User: The target is a bacterial UPF0033 domain-containing protein.

Target sequence: MTAQTDPQLDTANITPDYNLEIFGESCPYPAVATLEAMESLKKGEILEVVTDCGQSINNIPPDARNHGYTMLSIEQNGPHIRYLIRR

Starting nanobody, numbered sequentially along the chain: QVQLQESGGGLVQAGGSLRLSCTTSGRTRSIKTESWFRQAPGEEREFVGAIERSSGSTYYADSVKGRFTISRDNAKNTFYLQMNSLKTEDTAVYYCAATYLKNVKDGDRFLYWGQGTQVTVSS

Reply: All structures and outcomes here are computed predictions, judged at the binding interface rather than measured.

User: Suppose Ser30Tyr in CDR1 and Tyr100Trp in CDR3 are introduced into the binder. What happens to its binding?

Reply: The starting design has no reliable placement on the target, so neither old residue has contacts to describe. Predicted binding changes little. With larger aromatics in both loops the placement is still uncertain, and the start remains the parent.

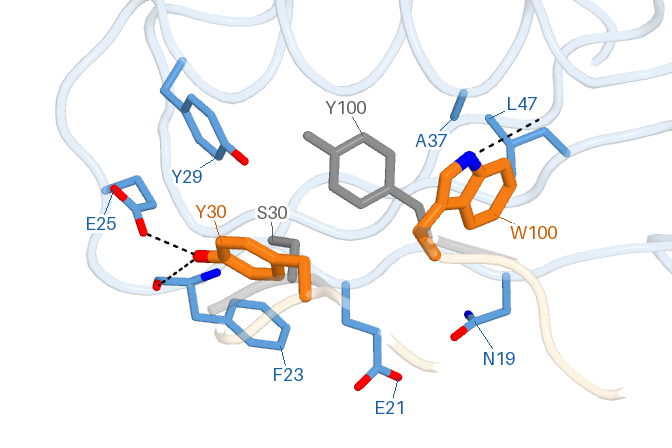
Tyr100Trp and Ser30Tyr near target Asn19, Glu21, Glu25 and Tyr29, with old side chains gray, new ones orange and target residues blue. Dashes in these pictures mark polar contacts in a single prediction; a bond that most other predictions lack is treated as absent in the text.

User: Before I put Ser30Tyr with the CDR3 mutations Leu101Asp and Tyr112Ile on the order sheet, does the set hurt binding?

Reply: Yes, binding is predicted to suffer. Neither parent nor candidate docks convincingly, so contacts cannot explain why. The parent stays.

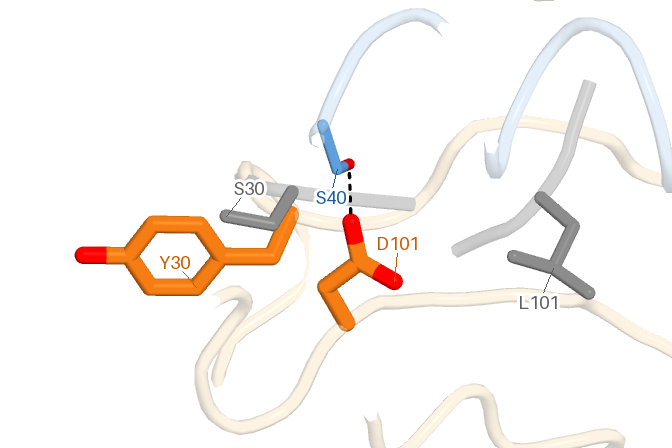
Leu101Asp and Ser30Tyr with target Ser40, the old binder laid onto the new pose.

User: With Arg29Ser in CDR1 and Arg109Tyr in CDR3, does the binder become less sticky?

Reply: Yes, it is modelled as less sticky, and the pair is dropped. Two positive charges are gone, but without a trustworthy pose their role is unclear.

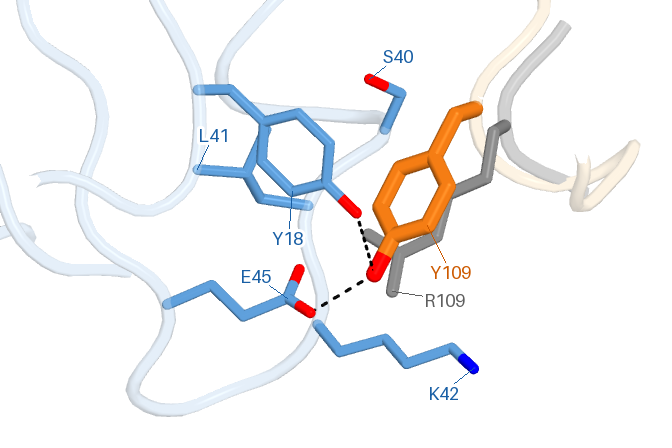
Arg109Tyr beside target Tyr18, Ser40, Lys42 and Glu45.

User: So if I introduce Arg27Ala and Ser30Tyr, both in CDR1, does binding go down?

Reply: Yes, predicted binding drops, again with no settled pose to interpret. Ser30Tyr has only appeared alongside other mutations, so its own effect is unknown. The parent is unchanged.

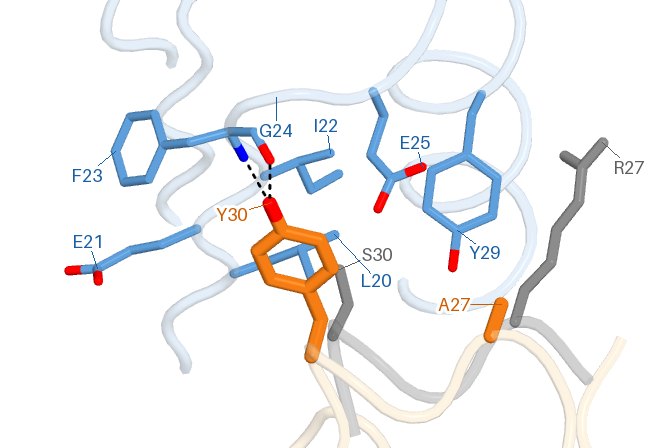
Ser30Tyr and Arg27Ala near target Leu20 through Glu25 and Tyr29.

User: Can Arg29Phe in CDR1, with Leu101Lys and Asp108Gln in CDR3, be regarded as beneficial?

Reply: No, the combination is computed to be detrimental and is left behind. The binder's position remains too uncertain to blame any one mutation.

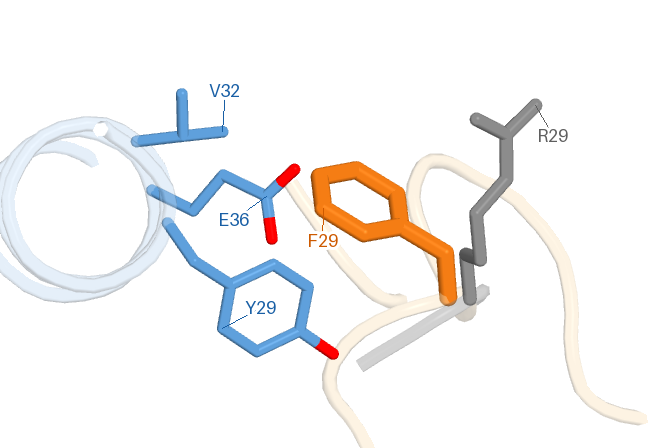
Arg29Phe with target Tyr29, Val32 and Glu36, the old binder laid onto the new pose.

User: Say I introduce Ser30Leu in CDR1, plus Tyr100Leu and Lys102Gly in CDR3. What happens to binding?

Reply: None of the old residues has a dependable contact. Predicted binding increases greatly, and this candidate becomes the parent.

The binder now takes a defined position. Its Leu30 rests against target Glu25, Leu100 grazes target Asn19 and Leu20, and Gly102 forms a backbone-to-backbone hydrogen bond with Asn19, on a target strand. Glycine's flexibility may let CDR3 lie close to that strand while the leucines supply nonpolar packing, though the three mutations share the credit.

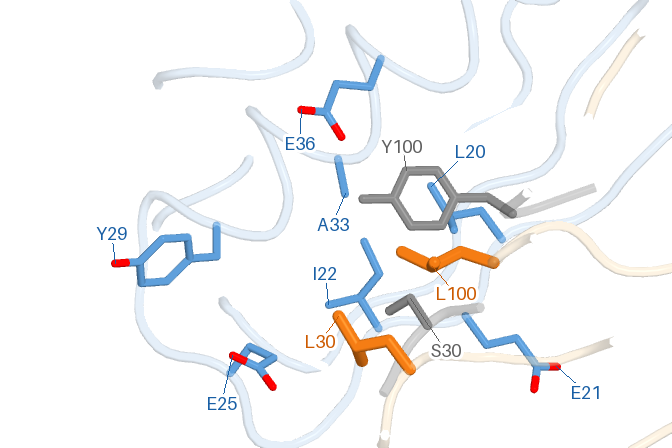
Tyr100Leu and Ser30Leu among target Leu20, Ile22, Glu25 and Tyr29.

User: Suppose Arg27Trp and Leu30Val go into CDR1. What would binding do?

Reply: In the parent, Arg27 forms a salt bridge with target Glu25 and lies against target Tyr29, while Leu30 also touches Glu25. Binding is expected to weaken sharply, so the parent stays.

Trp27 contacts target Ile22, Glu25, Tyr29 and Ala33, with a hydrogen bond to Glu25 in place of the salt bridge. Val30 only brushes target Leu20 and Ile22. Elsewhere, binder Lys32 loses its salt bridge to target Glu21, and Gly102 loses its backbone bond. The pair seems to shift the binder, at a cost the added packing cannot repay.

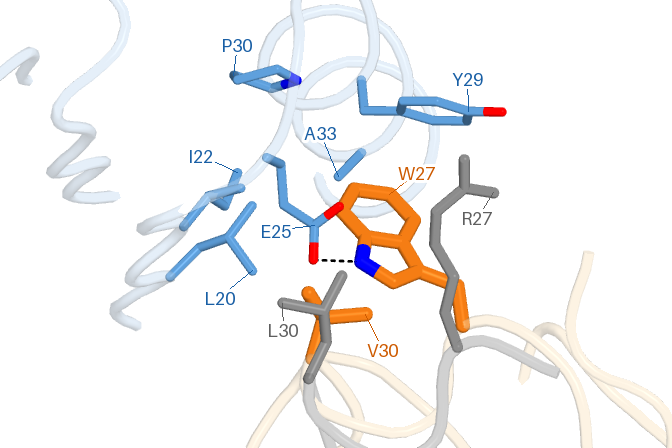
Arg27Trp and Leu30Val among target Ile22, Glu25, Tyr29 and Ala33.

User: Before I order Arg109Ser, does it hurt binding?

Reply: Binder Arg109 lies against target Tyr18 and Lys42, hydrogen-bonds to Tyr18 and the target's Ser40 backbone, and forms a salt bridge with target Glu45. Yes, predicted binding suffers. Serine keeps only the packing against Tyr18. Arginine's reach and charge pairing apparently outweigh its closeness to the positive Lys42, and it is retained.

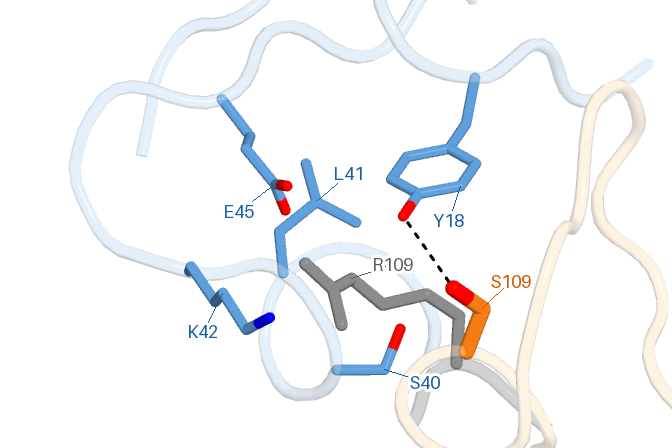
Arg109Ser beside target Tyr18, Ser40, Lys42 and Glu45.

User: With Arg27Thr and Arg109His, does the binder become less sticky?

Reply: These arginines pair with target Glu25 and Glu45, respectively. Yes, the candidate is predicted to be less sticky and is not kept.

Thr27 just reaches target Tyr29. His109 hydrogen-bonds to target Tyr18 and Glu45 and still meets Lys42. Both salt bridges disappear, as does the one from binder Lys32 to target Glu21, suggesting that hydrogen bonds make up for only part of the lost charge pairing.

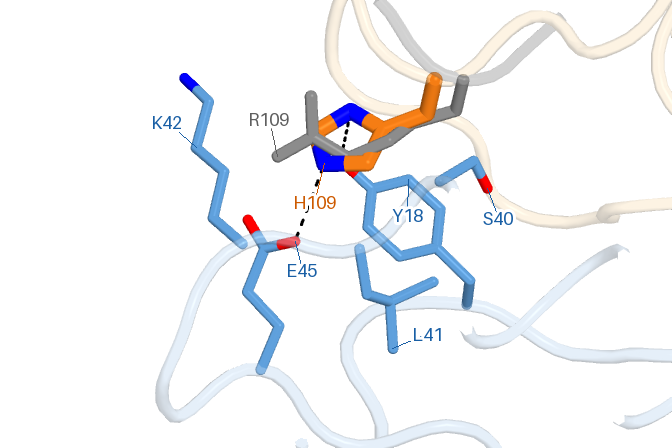
Arg109His beside target Tyr18, Lys42 and Glu45.

User: So if I introduce Leu101Tyr, does binding go down?

Reply: Binder Leu101 nestles against target Leu20 and Ala37, between a strand and a helix. Yes, modelled binding drops steeply. The candidate no longer docks reliably, so its contacts are unknown. A larger, more polar ring may fit poorly in this nonpolar spot, and leucine stays.

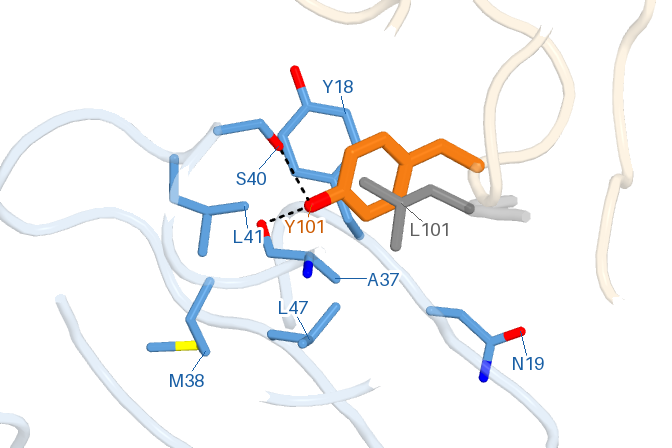
Leu101Tyr among target Tyr18, Ala37, Ser40, Leu41 and Leu47.

User: Can Phe110Met in CDR3 be regarded as beneficial for engaging the target?

Reply: Binder Phe110 makes no lasting contact with the target. Yes, the mutation is predicted to be beneficial, giving a new parent.

Met110 makes no lasting contact either, but its neighbors change. Binder Asp108 gains packing and a hydrogen bond with target Tyr18, Arg109 gives up its own hydrogen bond to that residue, and Tyr112 settles against target Glu36. The flexible methionine may act indirectly, by letting the loop adjust.

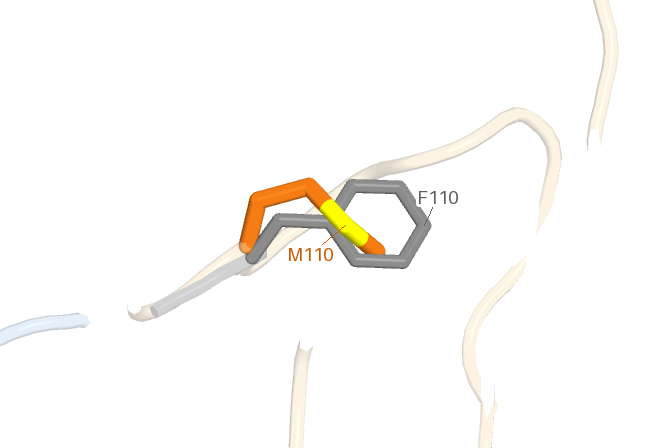
Phe110Met, with no target residue close enough to be drawn.

User: Say I introduce Tyr112Ser. What happens to binding?

Reply: Binder Tyr112 leans on Glu36 in the target helix and hydrogen-bonds to it. Predicted binding decreases greatly, and the candidate has no dependable pose. Serine has a hydroxyl too, but probably lacks the reach and surface that the ring provides. Tyrosine stays.

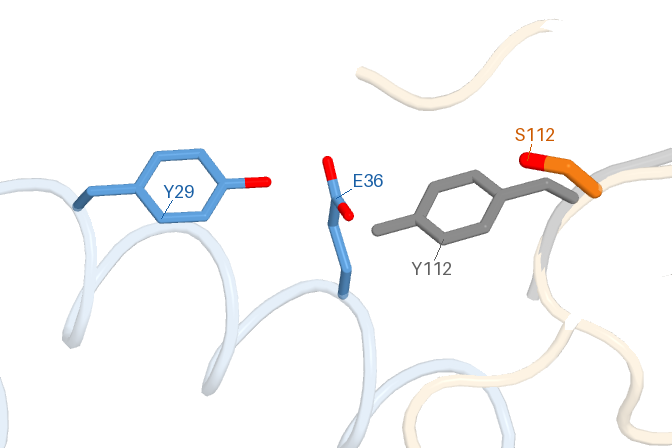
Tyr112Ser near target Tyr29 and Glu36.

User: Suppose Leu30Phe is combined with Gly102Asn and Leu111Ser in CDR3. What would happen?

Reply: In this parent, Leu30 touches target Ile22, Glu25 and Tyr29, Gly102 bonds to the target's Asn19 backbone, and Leu111 covers target Ala37. Binding is expected to weaken, so the parent stays.

Phe30 keeps the same partners. Asn102 loses the backbone bond and only skims target Tyr18 and Asn19, while Ser111 scarcely reaches target Glu36 and Ser40. The CDR3 losses look the likelier cause, although none is isolated. A salt bridge also appears between binder Asp106 and target Lys42, while binder Lys32 loses its own.

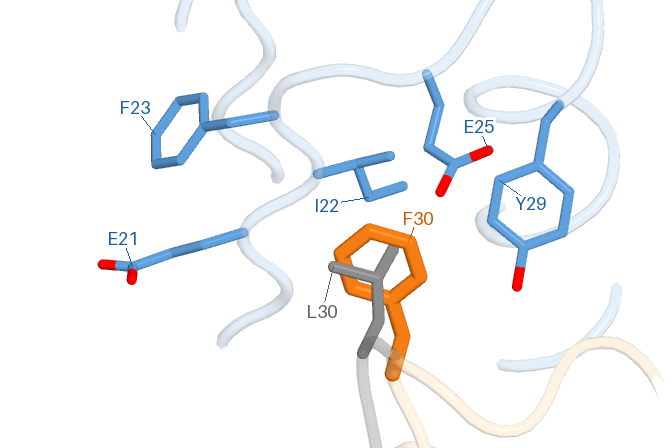
Leu30Phe among target Ile22, Glu25 and Tyr29.

User: Before I order Leu100His, Gly102Arg and Val104Thr, all in CDR3, do they hurt binding?

Reply: Binder Leu100 sits against target Leu20, Gly102 bonds to target Asn19, and Val104 meets target Tyr18. Yes, predicted binding suffers badly, and the set is dropped.

All three contacts survive. His100 even adds a hydrogen bond to target Tyr29, and Arg102 a salt bridge to target Glu21. However, binder Lys32 loses its bridge to that glutamate, and Tyr112 loses its packing against target Glu36. Arg102 may merely displace Lys32, and polar groups may be costly to bury, but the contacts do not fully explain so large a fall.

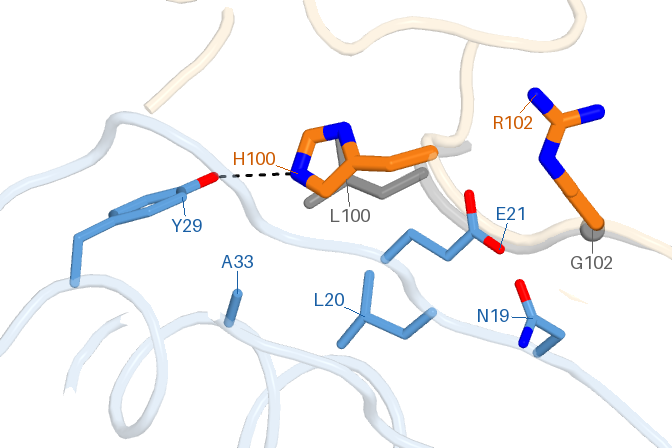
Leu100His and Gly102Arg near target Asn19, Leu20, Glu21 and Tyr29.

User: With Lys105His and Leu111Met in CDR3, does the binder become less sticky?

Reply: Binder Lys105 has no consistent target partner, and Leu111 touches target Ala37. No, the candidate is modelled as stickier and becomes the parent.

His105 likewise has no consistent partner, while Met111 spans target Glu36 and Ala37. Its longer, flexible side chain may cover the helix better, though His105 could contribute indirectly. The gain comes despite binder Leu30 parting from target Tyr29 and Leu101 from target Ala37.

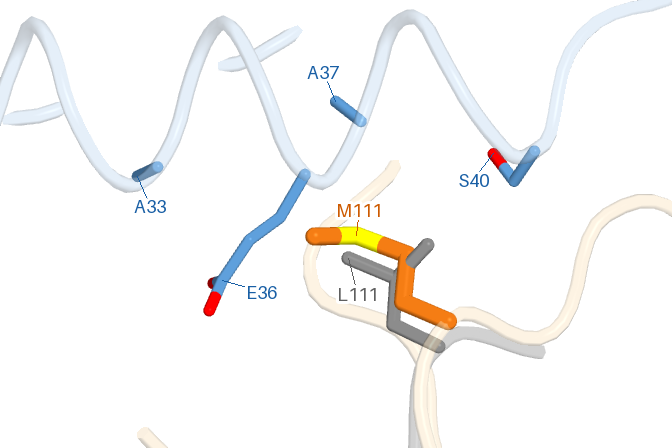
Leu111Met beside target Ala33, Glu36, Ala37 and Ser40.

User: So if I introduce Gly102Pro, does binding go down?

Reply: Binder Gly102 still makes its backbone hydrogen bond with target Asn19. Yes, predicted binding drops sharply. Pro102 has only a glancing contact with Asn19, and both that bond and the binder's Lys32 salt bridge vanish. Proline has no backbone NH and restricts the loop's shape, either of which could spoil pairing with the strand. Glycine stays.

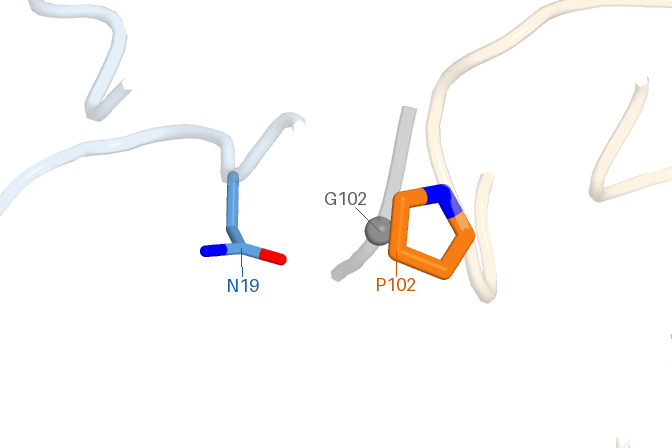
Gly102Pro beside target Asn19.

User: Can Arg29His, Leu100Val and Arg109Glu together be regarded as beneficial?

Reply: Binder Arg29 pairs with target Glu25 and hydrogen-bonds to the target's Phe23 backbone. Leu100 touches target Leu20, and Arg109 lies along target Tyr18, Ser40 and Lys42 while pairing with Glu45. No, the set is computed to be strongly detrimental and is not kept.

His29 makes only a hydrogen bond to target Glu25, and Val100 still meets Leu20. Glu109 keeps touching Tyr18 but puts a negative charge near target Glu45. Two lost salt bridges and the new repulsion are the probable causes.

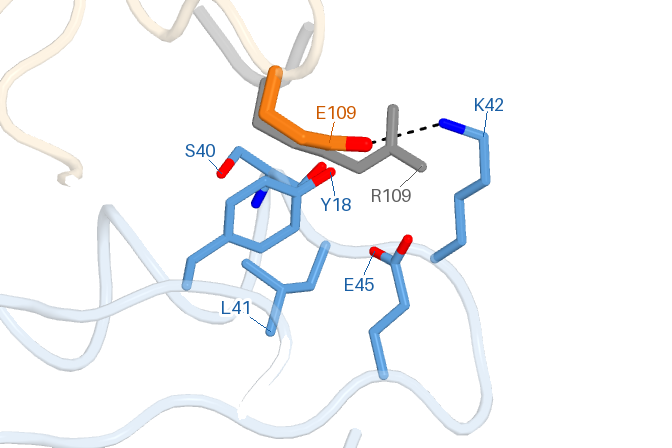
Arg109Glu beside target Tyr18, Lys42 and Glu45.

User: Say I introduce Leu101Tyr into the current parent. What happens to binding?

Reply: Here binder Leu101 rests against target Tyr18. Predicted binding decreases greatly, so leucine stays. Tyr101 contacts target Tyr18, Leu20, Ala37, Leu41 and Leu47 and hydrogen-bonds to Ser40. These added contacts do not explain the loss, but crowding by the ring would fit the result in both parents.

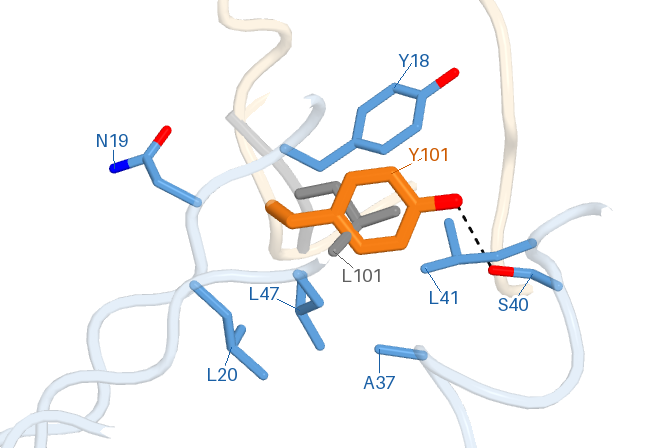
Leu101Tyr among target Tyr18, Leu20, Ala37, Ser40 and Leu41.

User: Which design comes out best overall?

Reply: The best carries Ser30Leu, Tyr100Leu, Lys102Gly, Lys105His, Phe110Met and Leu111Met. It is predicted to bind far better than the start, with a confidently modelled interface.

Final sequence: QVQLQESGGGLVQAGGSLRLSCTTSGRTRLIKTESWFRQAPGEEREFVGAIERSSGSTYYADSVKGRFTISRDNAKNTFYLQMNSLKTEDTAVYYCAATLLGNVHDGDRMMYWGQGTQVTVSS

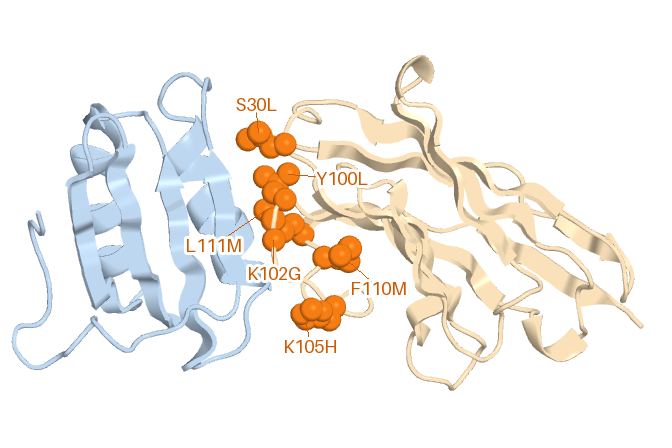
The whole final complex, with the target pale blue, the binder pale orange and side chains that differ from the start as orange spheres.

User: What does this target want from a binder?

Reply: The predictions favor positive side chains facing its glutamates: binder Arg27 and Arg29 at target Glu25, Lys32 at target Glu21, and Arg109 at target Glu45. Of these, only Arg109 is tested alone.

They also favor medium-sized nonpolar side chains, with binder Leu30 on target Ile22, Leu100 on target Leu20, and Leu101 and Val104 on target Tyr18. Glycine suits binder position 102, where the backbone pairs with target Asn19, and the neighboring Asn103 bonds to the target's Asp17 backbone. Along the target helix, the preferred design lays a flexible Met111 across Glu36 and Ala37 and uses the ring and hydrogen bonding of Tyr112 at Glu36. Methionine at binder position 110 appears to help indirectly.

In the binder, the predictions argue against tyrosine at 101, proline at 102, serine at 109 or 112, and combinations that remove the salt bridges. Extra contacts are a poor guide by themselves, since several candidates gain them and still have much weaker predicted binding.